# A minibinder against Protein C10, side chain by side chain

The starting design is a 65-residue minibinder that lays three helices against a mostly helical surface of Protein C10.

Target sequence: MASASAQPAALSAEQAKVVLAEVIQAFSAPENAVRMDEARDNACNDMGKMLQFVLPVATQIQQEVIKAYGFSCDGEGVLKFARLVKSYEAQDPEIASLSGKLKALFLPPMTLPRPCVPEDNKCACG

Starting design: GPLSPRDEQYAKVLAGIAMLAGPFRRWAREFLRIARRQGYSRREVRRFRRFLRRTMEIIRENFPQ

The two are predicted to dock like this:
Amino acid sequence: MASASAQPAALSAEQAKVVLAEVIQAFSAPENAVRMDEARDNACNDMGKMLQFVLPVATQIQQEVIKAYGFSCDGEGVLKFARLVKSYEAQDPEIASLSGKLKALFLPPMTLPRPCVPEDNKCACG
Amino acid sequence: GPLSPRDEQYAKVLAGIAMLAGPFRRWAREFLRIARRQGYSRREVRRFRRFLRRTMEIIRENFPQ
């Protein structure tokens, strides 16, 4: 009898690439693009708020896609999918490129300006 | 101390995503530097550091070198 933890890891490099591309494409769907824009706007380039608001939305978008391929809808599922993708990055430049795009959708660039400019100095942004 | 169940799930997510296309340690260091510049208190930065340290532990356990 096969281990349940081995089934998602059985995807071929070609299958993993298809799933990875589907995840990235899901971020472009209008409803998801709106959700991401709202999360980033709410975060206001604050690093702590980026984790608080953006990470959950991006995670949900990815989970909705990968669950169809046997990955659990939790952090473990995302982690196992990442391990699978990572195992193919060296052999497939397209997978490596898509991996970078996915990472950029989750993680903000490290050159964030301060977007909350208190013109009235009444902003409670802290 | 251990992370909350919710924070543990997101540490796993961050571990997986951060390992795609490159290493995590530089990103984590810059995160803390920027958070400090944005005015987060010493206590808040310590909470961020604990979360990021757990993330790095998860990376070591799941992405062998």

The structures here are computed, and every effect on binding is a prediction drawn from them, not a measurement.

The binder's first helix rests on target Thr59, Val78, Phe106 and Leu107, and the following loop reaches target Lys86. The second helix runs from target Met110 toward Met47, while the third touches target Gly48, Leu51, Leu79 and Arg83. Each design below modifies the current lead, meaning the best design so far, and is compared with it.

## The first helix and the loop after it

Met19Asp replaces a loop residue whose backbone hydrogen-bonds to target Lys86. The variant is predicted to bind more tightly than the starting design and becomes the current lead. Asp19 forms salt bridges with target Lys86 and Lys103, which probably outweigh repulsion from nearby target Glu89.

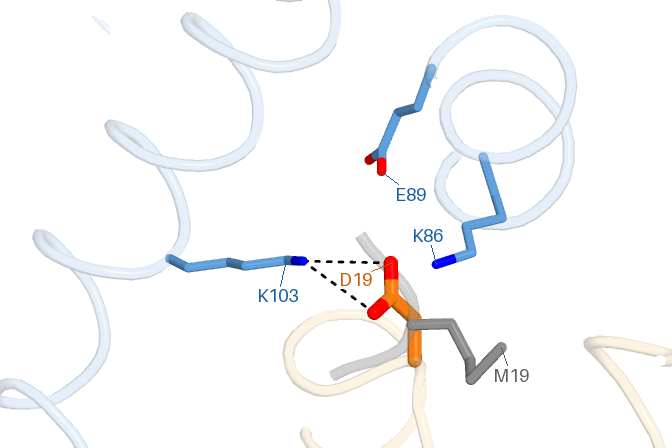
Met19Asp, with the old side chain in gray, the new one in orange, and target Lys86, Glu89 and Lys103 in blue. Each close-up shows one of several predicted models, with close polar atoms joined by dashes; the text goes by what most predictions agree on, which may be fewer bonds.

Val13Leu enlarges a side chain seated against target Thr59 and Val78. With it, the binder ranks far below the lead in predicted affinity. Leu13 keeps both partners, but binder Tyr10 loses target Leu55 and Thr59, suggesting that the extra bulk disturbs neighboring packing.

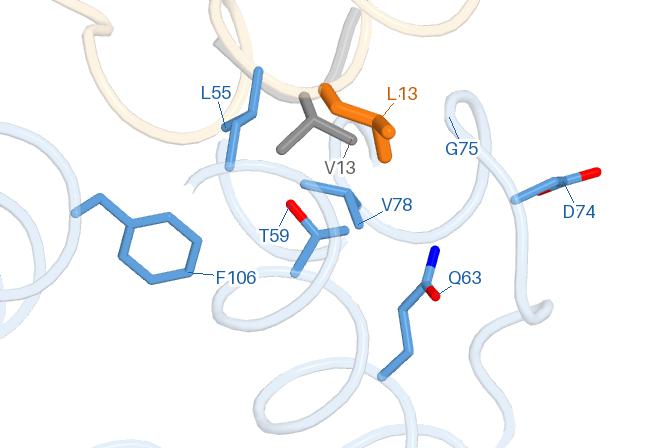
Val13Leu among target Thr59, Val78 and Phe106.

The next design pairs Ile17Asn with Pro23Trp. Ile17 lies against target Lys103 and Phe106, while Pro23 only grazes target Met110. Modeled binding is enhanced, and both substitutions are carried forward. Asn17 hydrogen-bonds to target Gln62 and still touches Phe106, Trp23 leans on target Met110, and binder Phe24 gains target Leu107. Either substitution could supply the benefit. Notice also that binder Asp19 loses its salt bridge to target Lys86.

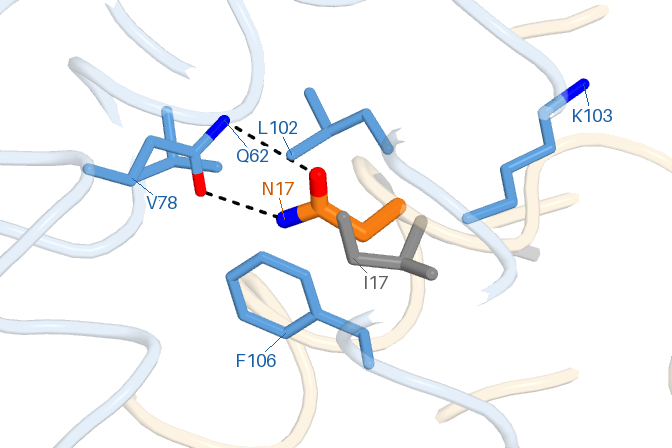
Ile17Asn beside target Gln62, Lys103 and Phe106.

## Along the target helix bearing Arg83 and Lys86

Asn62Ser shortens a residue that touches target Leu79 and hydrogen-bonds to target Arg83. The binder is predicted to become neither tighter nor weaker, so the lead stands. Ser62 touches only Arg83, without the hydrogen bond, but the binder shifts and gains second-helix contacts that may compensate.

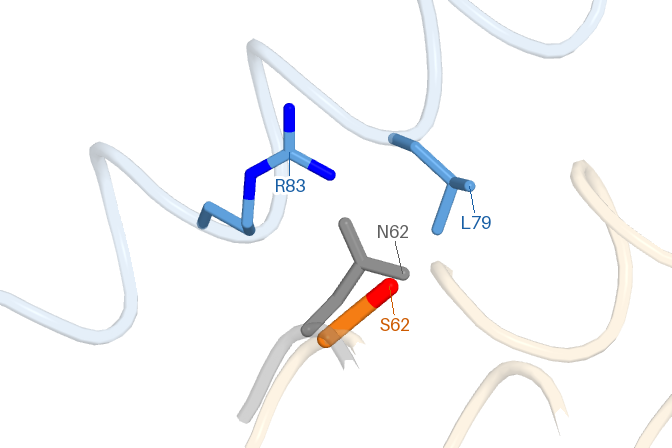
Asn62Ser near target Leu79 and Arg83.

Asp19Met restores methionine where the aspartate now only brushes target Lys86 and Lys103. The change seems to help predicted binding, and this design becomes the lead. Met19 now nestles against target Ala82, Val85 and Lys86, packing it lacked at the start. The preferred residue here apparently depends on its surroundings, which have changed at binder positions 17 and 23.

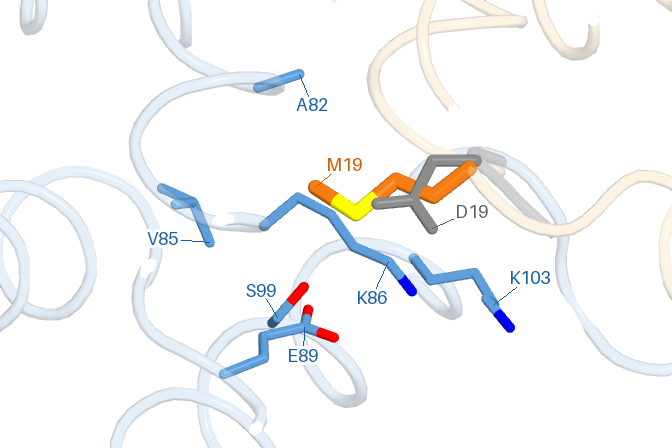
Asp19Met beside target Ala82, Val85 and Lys86.

## Around target Phe106 and Leu107

Asn17His alters the residue that hydrogen-bonds to target Gln62 and touches Phe106. Modeled in the complex, the variant seems no different as a binder, and the lead keeps Asn17. Histidine preserves both interactions and adds target Leu102, so either polar side chain appears able to serve here.

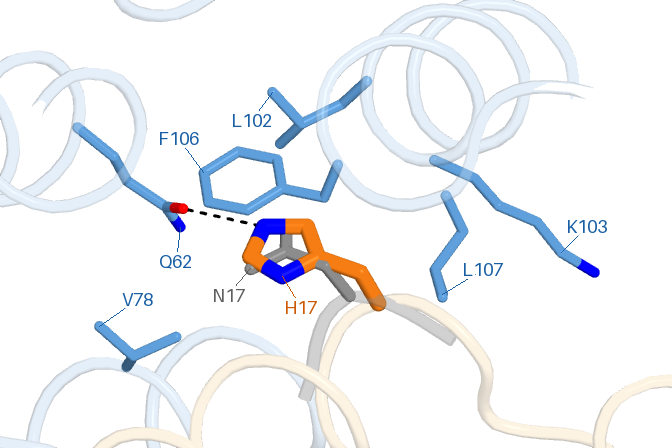
Asn17His with target Gln62, Leu102 and Phe106.

Leu14Met exchanges a side chain resting on target Leu107. The variant is expected to bind about as tightly as the lead and is set aside. Met14 retains that contact and reaches target Leu55, a gain perhaps offset by the cost of ordering a more flexible chain.

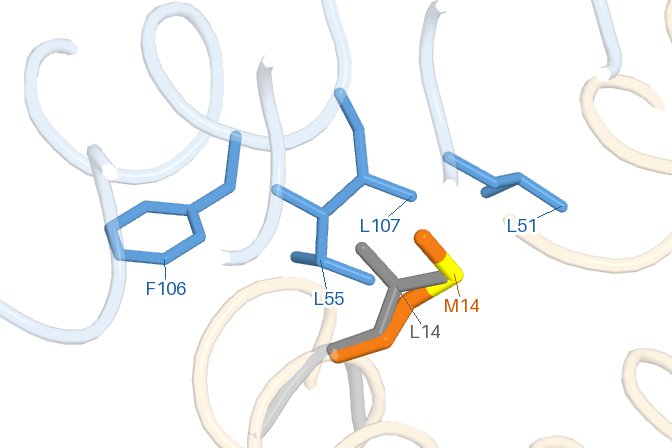
Leu14Met near target Leu55 and Leu107.

## Across the first two helices

Ile34Asn and Gln38Met arrive together. Ile34 covers target Met47 and Met110, while Gln38 hydrogen-bonds to the backbone of target Asn45 and Met47. The design ranks far below the lead in predicted binding. Those contacts vanish, leaving Asn34 against target Leu112 and Met38 just within reach of target Arg114. Lost nonpolar packing and lost hydrogen bonds are both plausible causes, and this design cannot separate them.

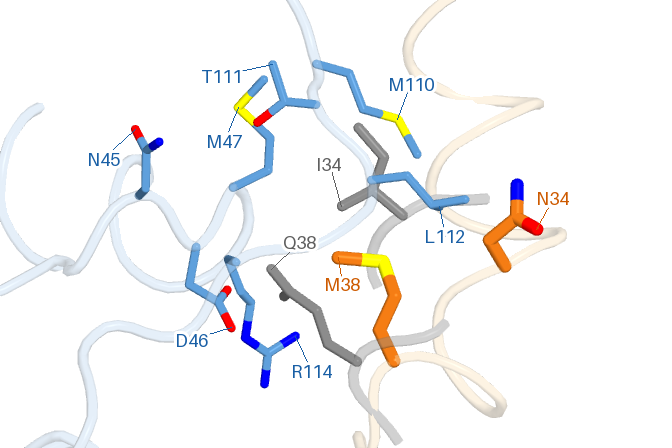
Ile34Asn and Gln38Met with target Asn45, Met47, Met110, Leu112 and Arg114.

Trp23Glu removes a ring lying against target Lys103 and Leu107. Computed binding is about preserved, and Trp23 stays in the lead. Glu23 forms a salt bridge with that lysine, which may repay the lost packing.

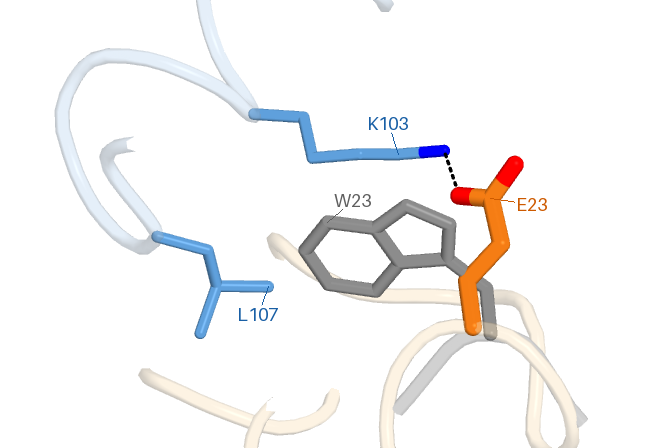
Trp23Glu beside target Lys103 and Leu107.

Tyr10Gln replaces a ring spread over target Leu55, Pro56 and Thr59. Once it is introduced, predicted affinity is essentially level, and the lead is unchanged. Gln10 still touches target Leu55 and hydrogen-bonds to Thr59, apparently a fair exchange on this partly polar patch.

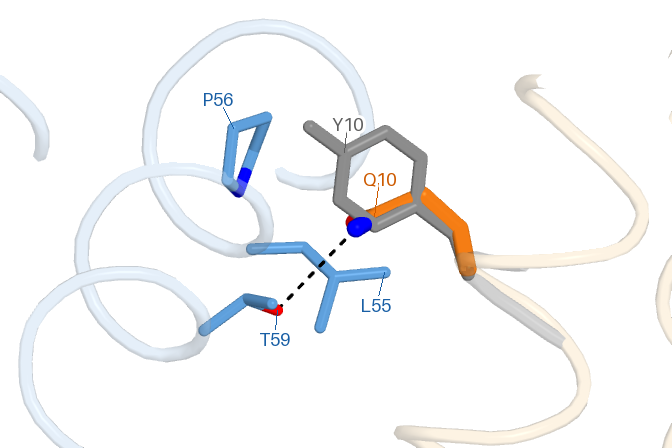
Tyr10Gln with target Leu55, Pro56 and Thr59.

Trp27Asp changes a residue that contacts target Leu107 and Met110 and hydrogen-bonds to the backbone of target Pro108. The change seems to hurt modeled binding badly. Asp27 keeps target Met110 and gains a salt bridge to Lys103, but loses the other two partners. A small carboxylate probably cannot stand in for an indole that both covers nonpolar surface and donates a hydrogen bond.

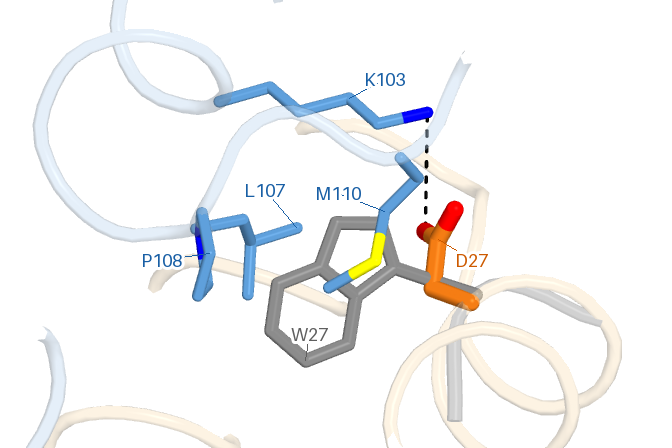
Trp27Asp among target Lys103, Leu107, Pro108 and Met110.

## The binder's tail

Phe63Tyr adds a hydroxyl to a ring set against target Ala82, Arg83 and Lys86. The modeled variant appears to be a weaker binder than the lead. Of those partners, Tyr63 keeps only Arg83, possibly because the hydroxyl needs water or a bonding partner and moves the ring.

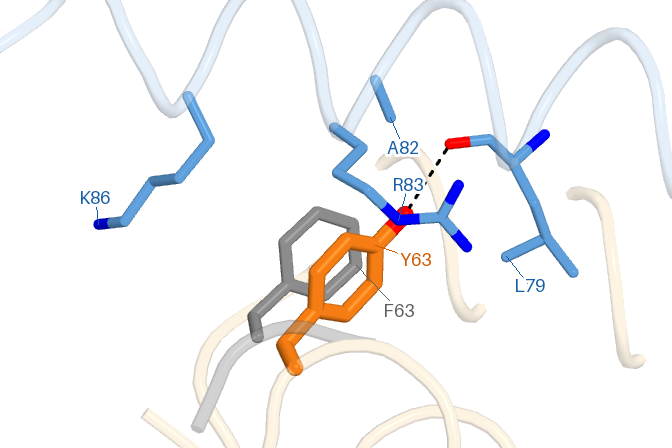
Phe63Tyr near target Ala82, Arg83 and Lys86.

Phe63Trp offers the same target residues a larger ring. The variant is predicted to bind about as tightly as the lead, which retains Phe63. Trp63 maintains the original contacts, so size alone is unlikely to explain the tyrosine result.

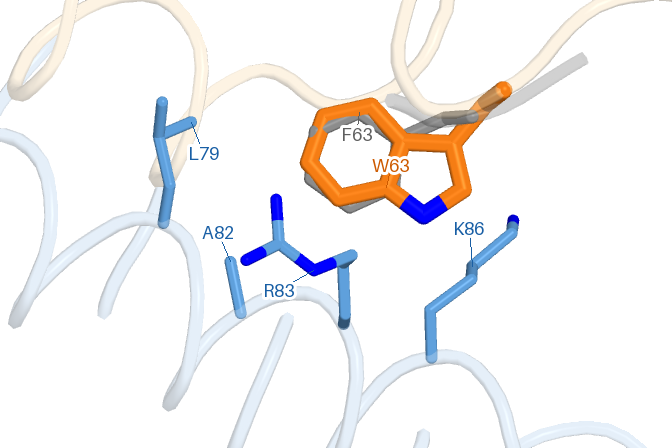
Phe63Trp near target Ala82, Arg83 and Lys86.

## Inward-facing positions on the three helices

Ala35Tyr puts a ring where a methyl group touches target Met47. Its expected affinity ranks below the lead's. Tyr35 meets target Gly48 instead, while binder Tyr40 loses its hydrogen bond to that glycine's backbone and binder Ile34 loses target Met110. Crowding is a likely cause.

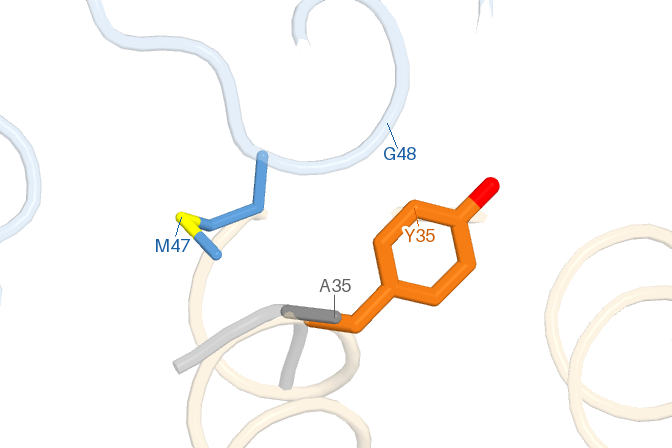
Ala35Tyr beside target Met47 and Gly48.

Val13Asn introduces an amide where valine contacts target Thr59, Val78 and Phe106. Predicted binding is greatly diminished. Asn13 keeps only the threonine, losing its nonpolar partners. Taken with Val13Leu, this suggests a site that needs both a compact shape and a hydrophobic surface.

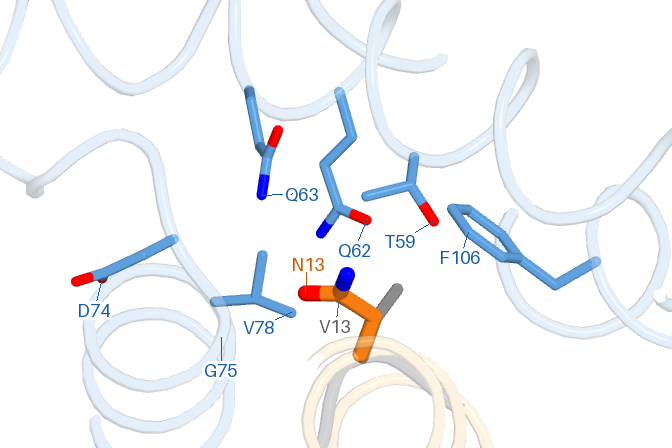
Val13Asn among target Thr59, Val78 and Phe106.

Ala18Leu enlarges a residue tucked against target Leu107. With it, the binder is predicted to become much weaker. Leu18 touches both target Lys103 and Leu107, yet binder Phe24, Ile34 and Tyr40 lose contacts. The added bulk may keep the rest of the binder from seating closely.

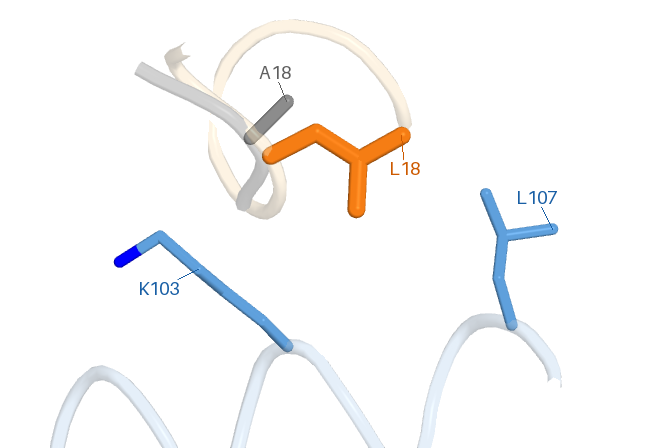
Ala18Leu with target Lys103 and Leu107.

Phe48Ser removes a ring covering target Gly48 and Leu51. The change seems very costly to computed binding. Ser48 makes no lasting contact, and binder Phe31 also loses target Leu51, suggesting that the two rings work as a hydrophobic cluster.

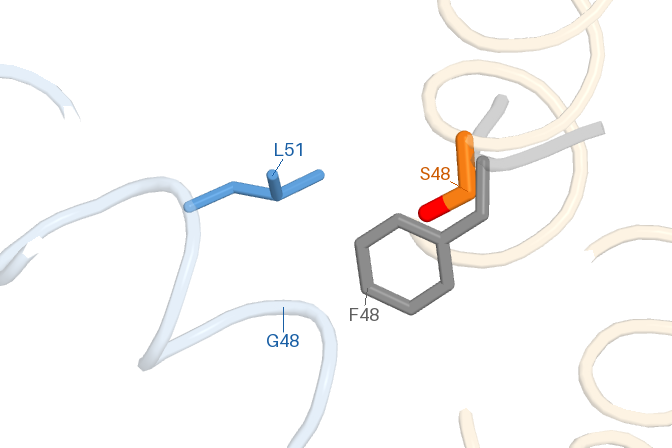
Phe48Ser near target Gly48 and Leu51.

Gln38Val replaces the amide that bonds to the backbone of target Asn45 and Met47 and rests on Asp46. Modeled in the complex, the variant looks a far weaker binder. Val38 merely skims target Pro115, the binder shifts, and its Met19 packing is lost. Valine's side chain cannot hydrogen-bond, and this single substitution supports an anchoring role for Gln38.

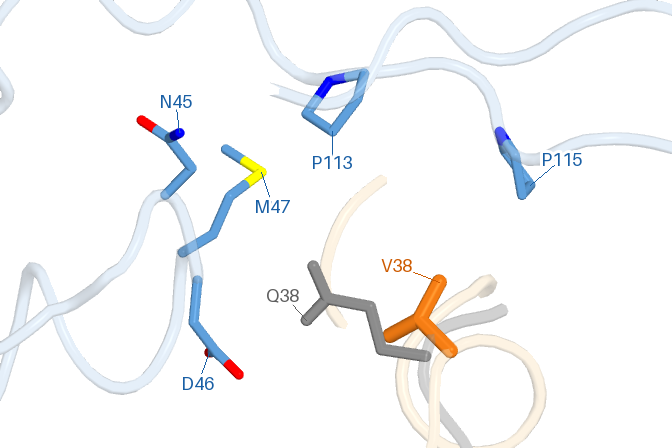
Gln38Val with target Asn45, Asp46, Met47 and Pro115.

Ala18Gln puts a longer, polar chain where alanine touches target Leu107. The variant is predicted to bind less tightly than the lead. Gln18 gives up that contact and scarcely reaches target Lys103. The penalty is smaller than with leucine, but both results point to limited room.

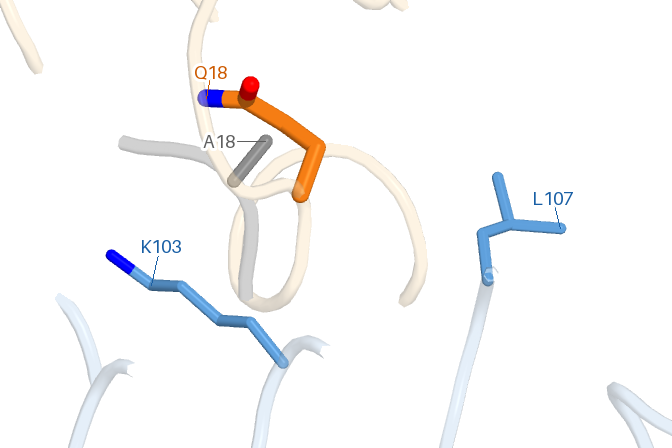
Ala18Gln with target Lys103 and Leu107.

## The whole interface

The best design overall is the one produced by Asp19Met. It differs from the start only by Ile17Asn and Pro23Trp, and its predicted binding is far better.

Its sequence: GPLSPRDEQYAKVLAGNAMLAGWFRRWAREFLRIARRQGYSRREVRRFRRFLRRTMEIIRENFPQ

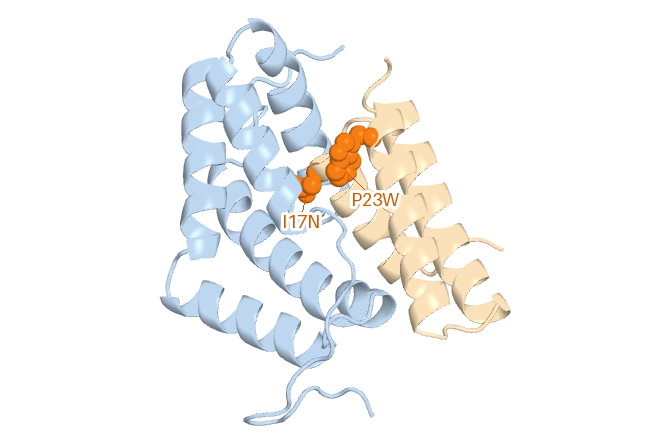
The final complex, with the target in pale blue, the binder in pale orange, and the Ile17Asn and Pro23Trp side chains as orange spheres.

The predictions favor a binder with aromatic anchors, Trp27 on target Leu107 and Met110 and Phe48 on target Gly48 and Leu51, together with Gln38 hydrogen-bonded to the target backbone. They also favor compact nonpolar residues at binder positions 13, 18 and 35, and phenylalanine or tryptophan over tyrosine at 63. Asn17 and Trp23 are favored as a pair, and alongside them methionine is preferred to aspartate at 19.

Binder positions 10, 14, 17, 23 and 62 each tolerate an alternative that keeps some contact with the target. The models argue against adding bulk at the snug positions, putting small polar groups in place of the aromatic anchors, and removing the amide at 38.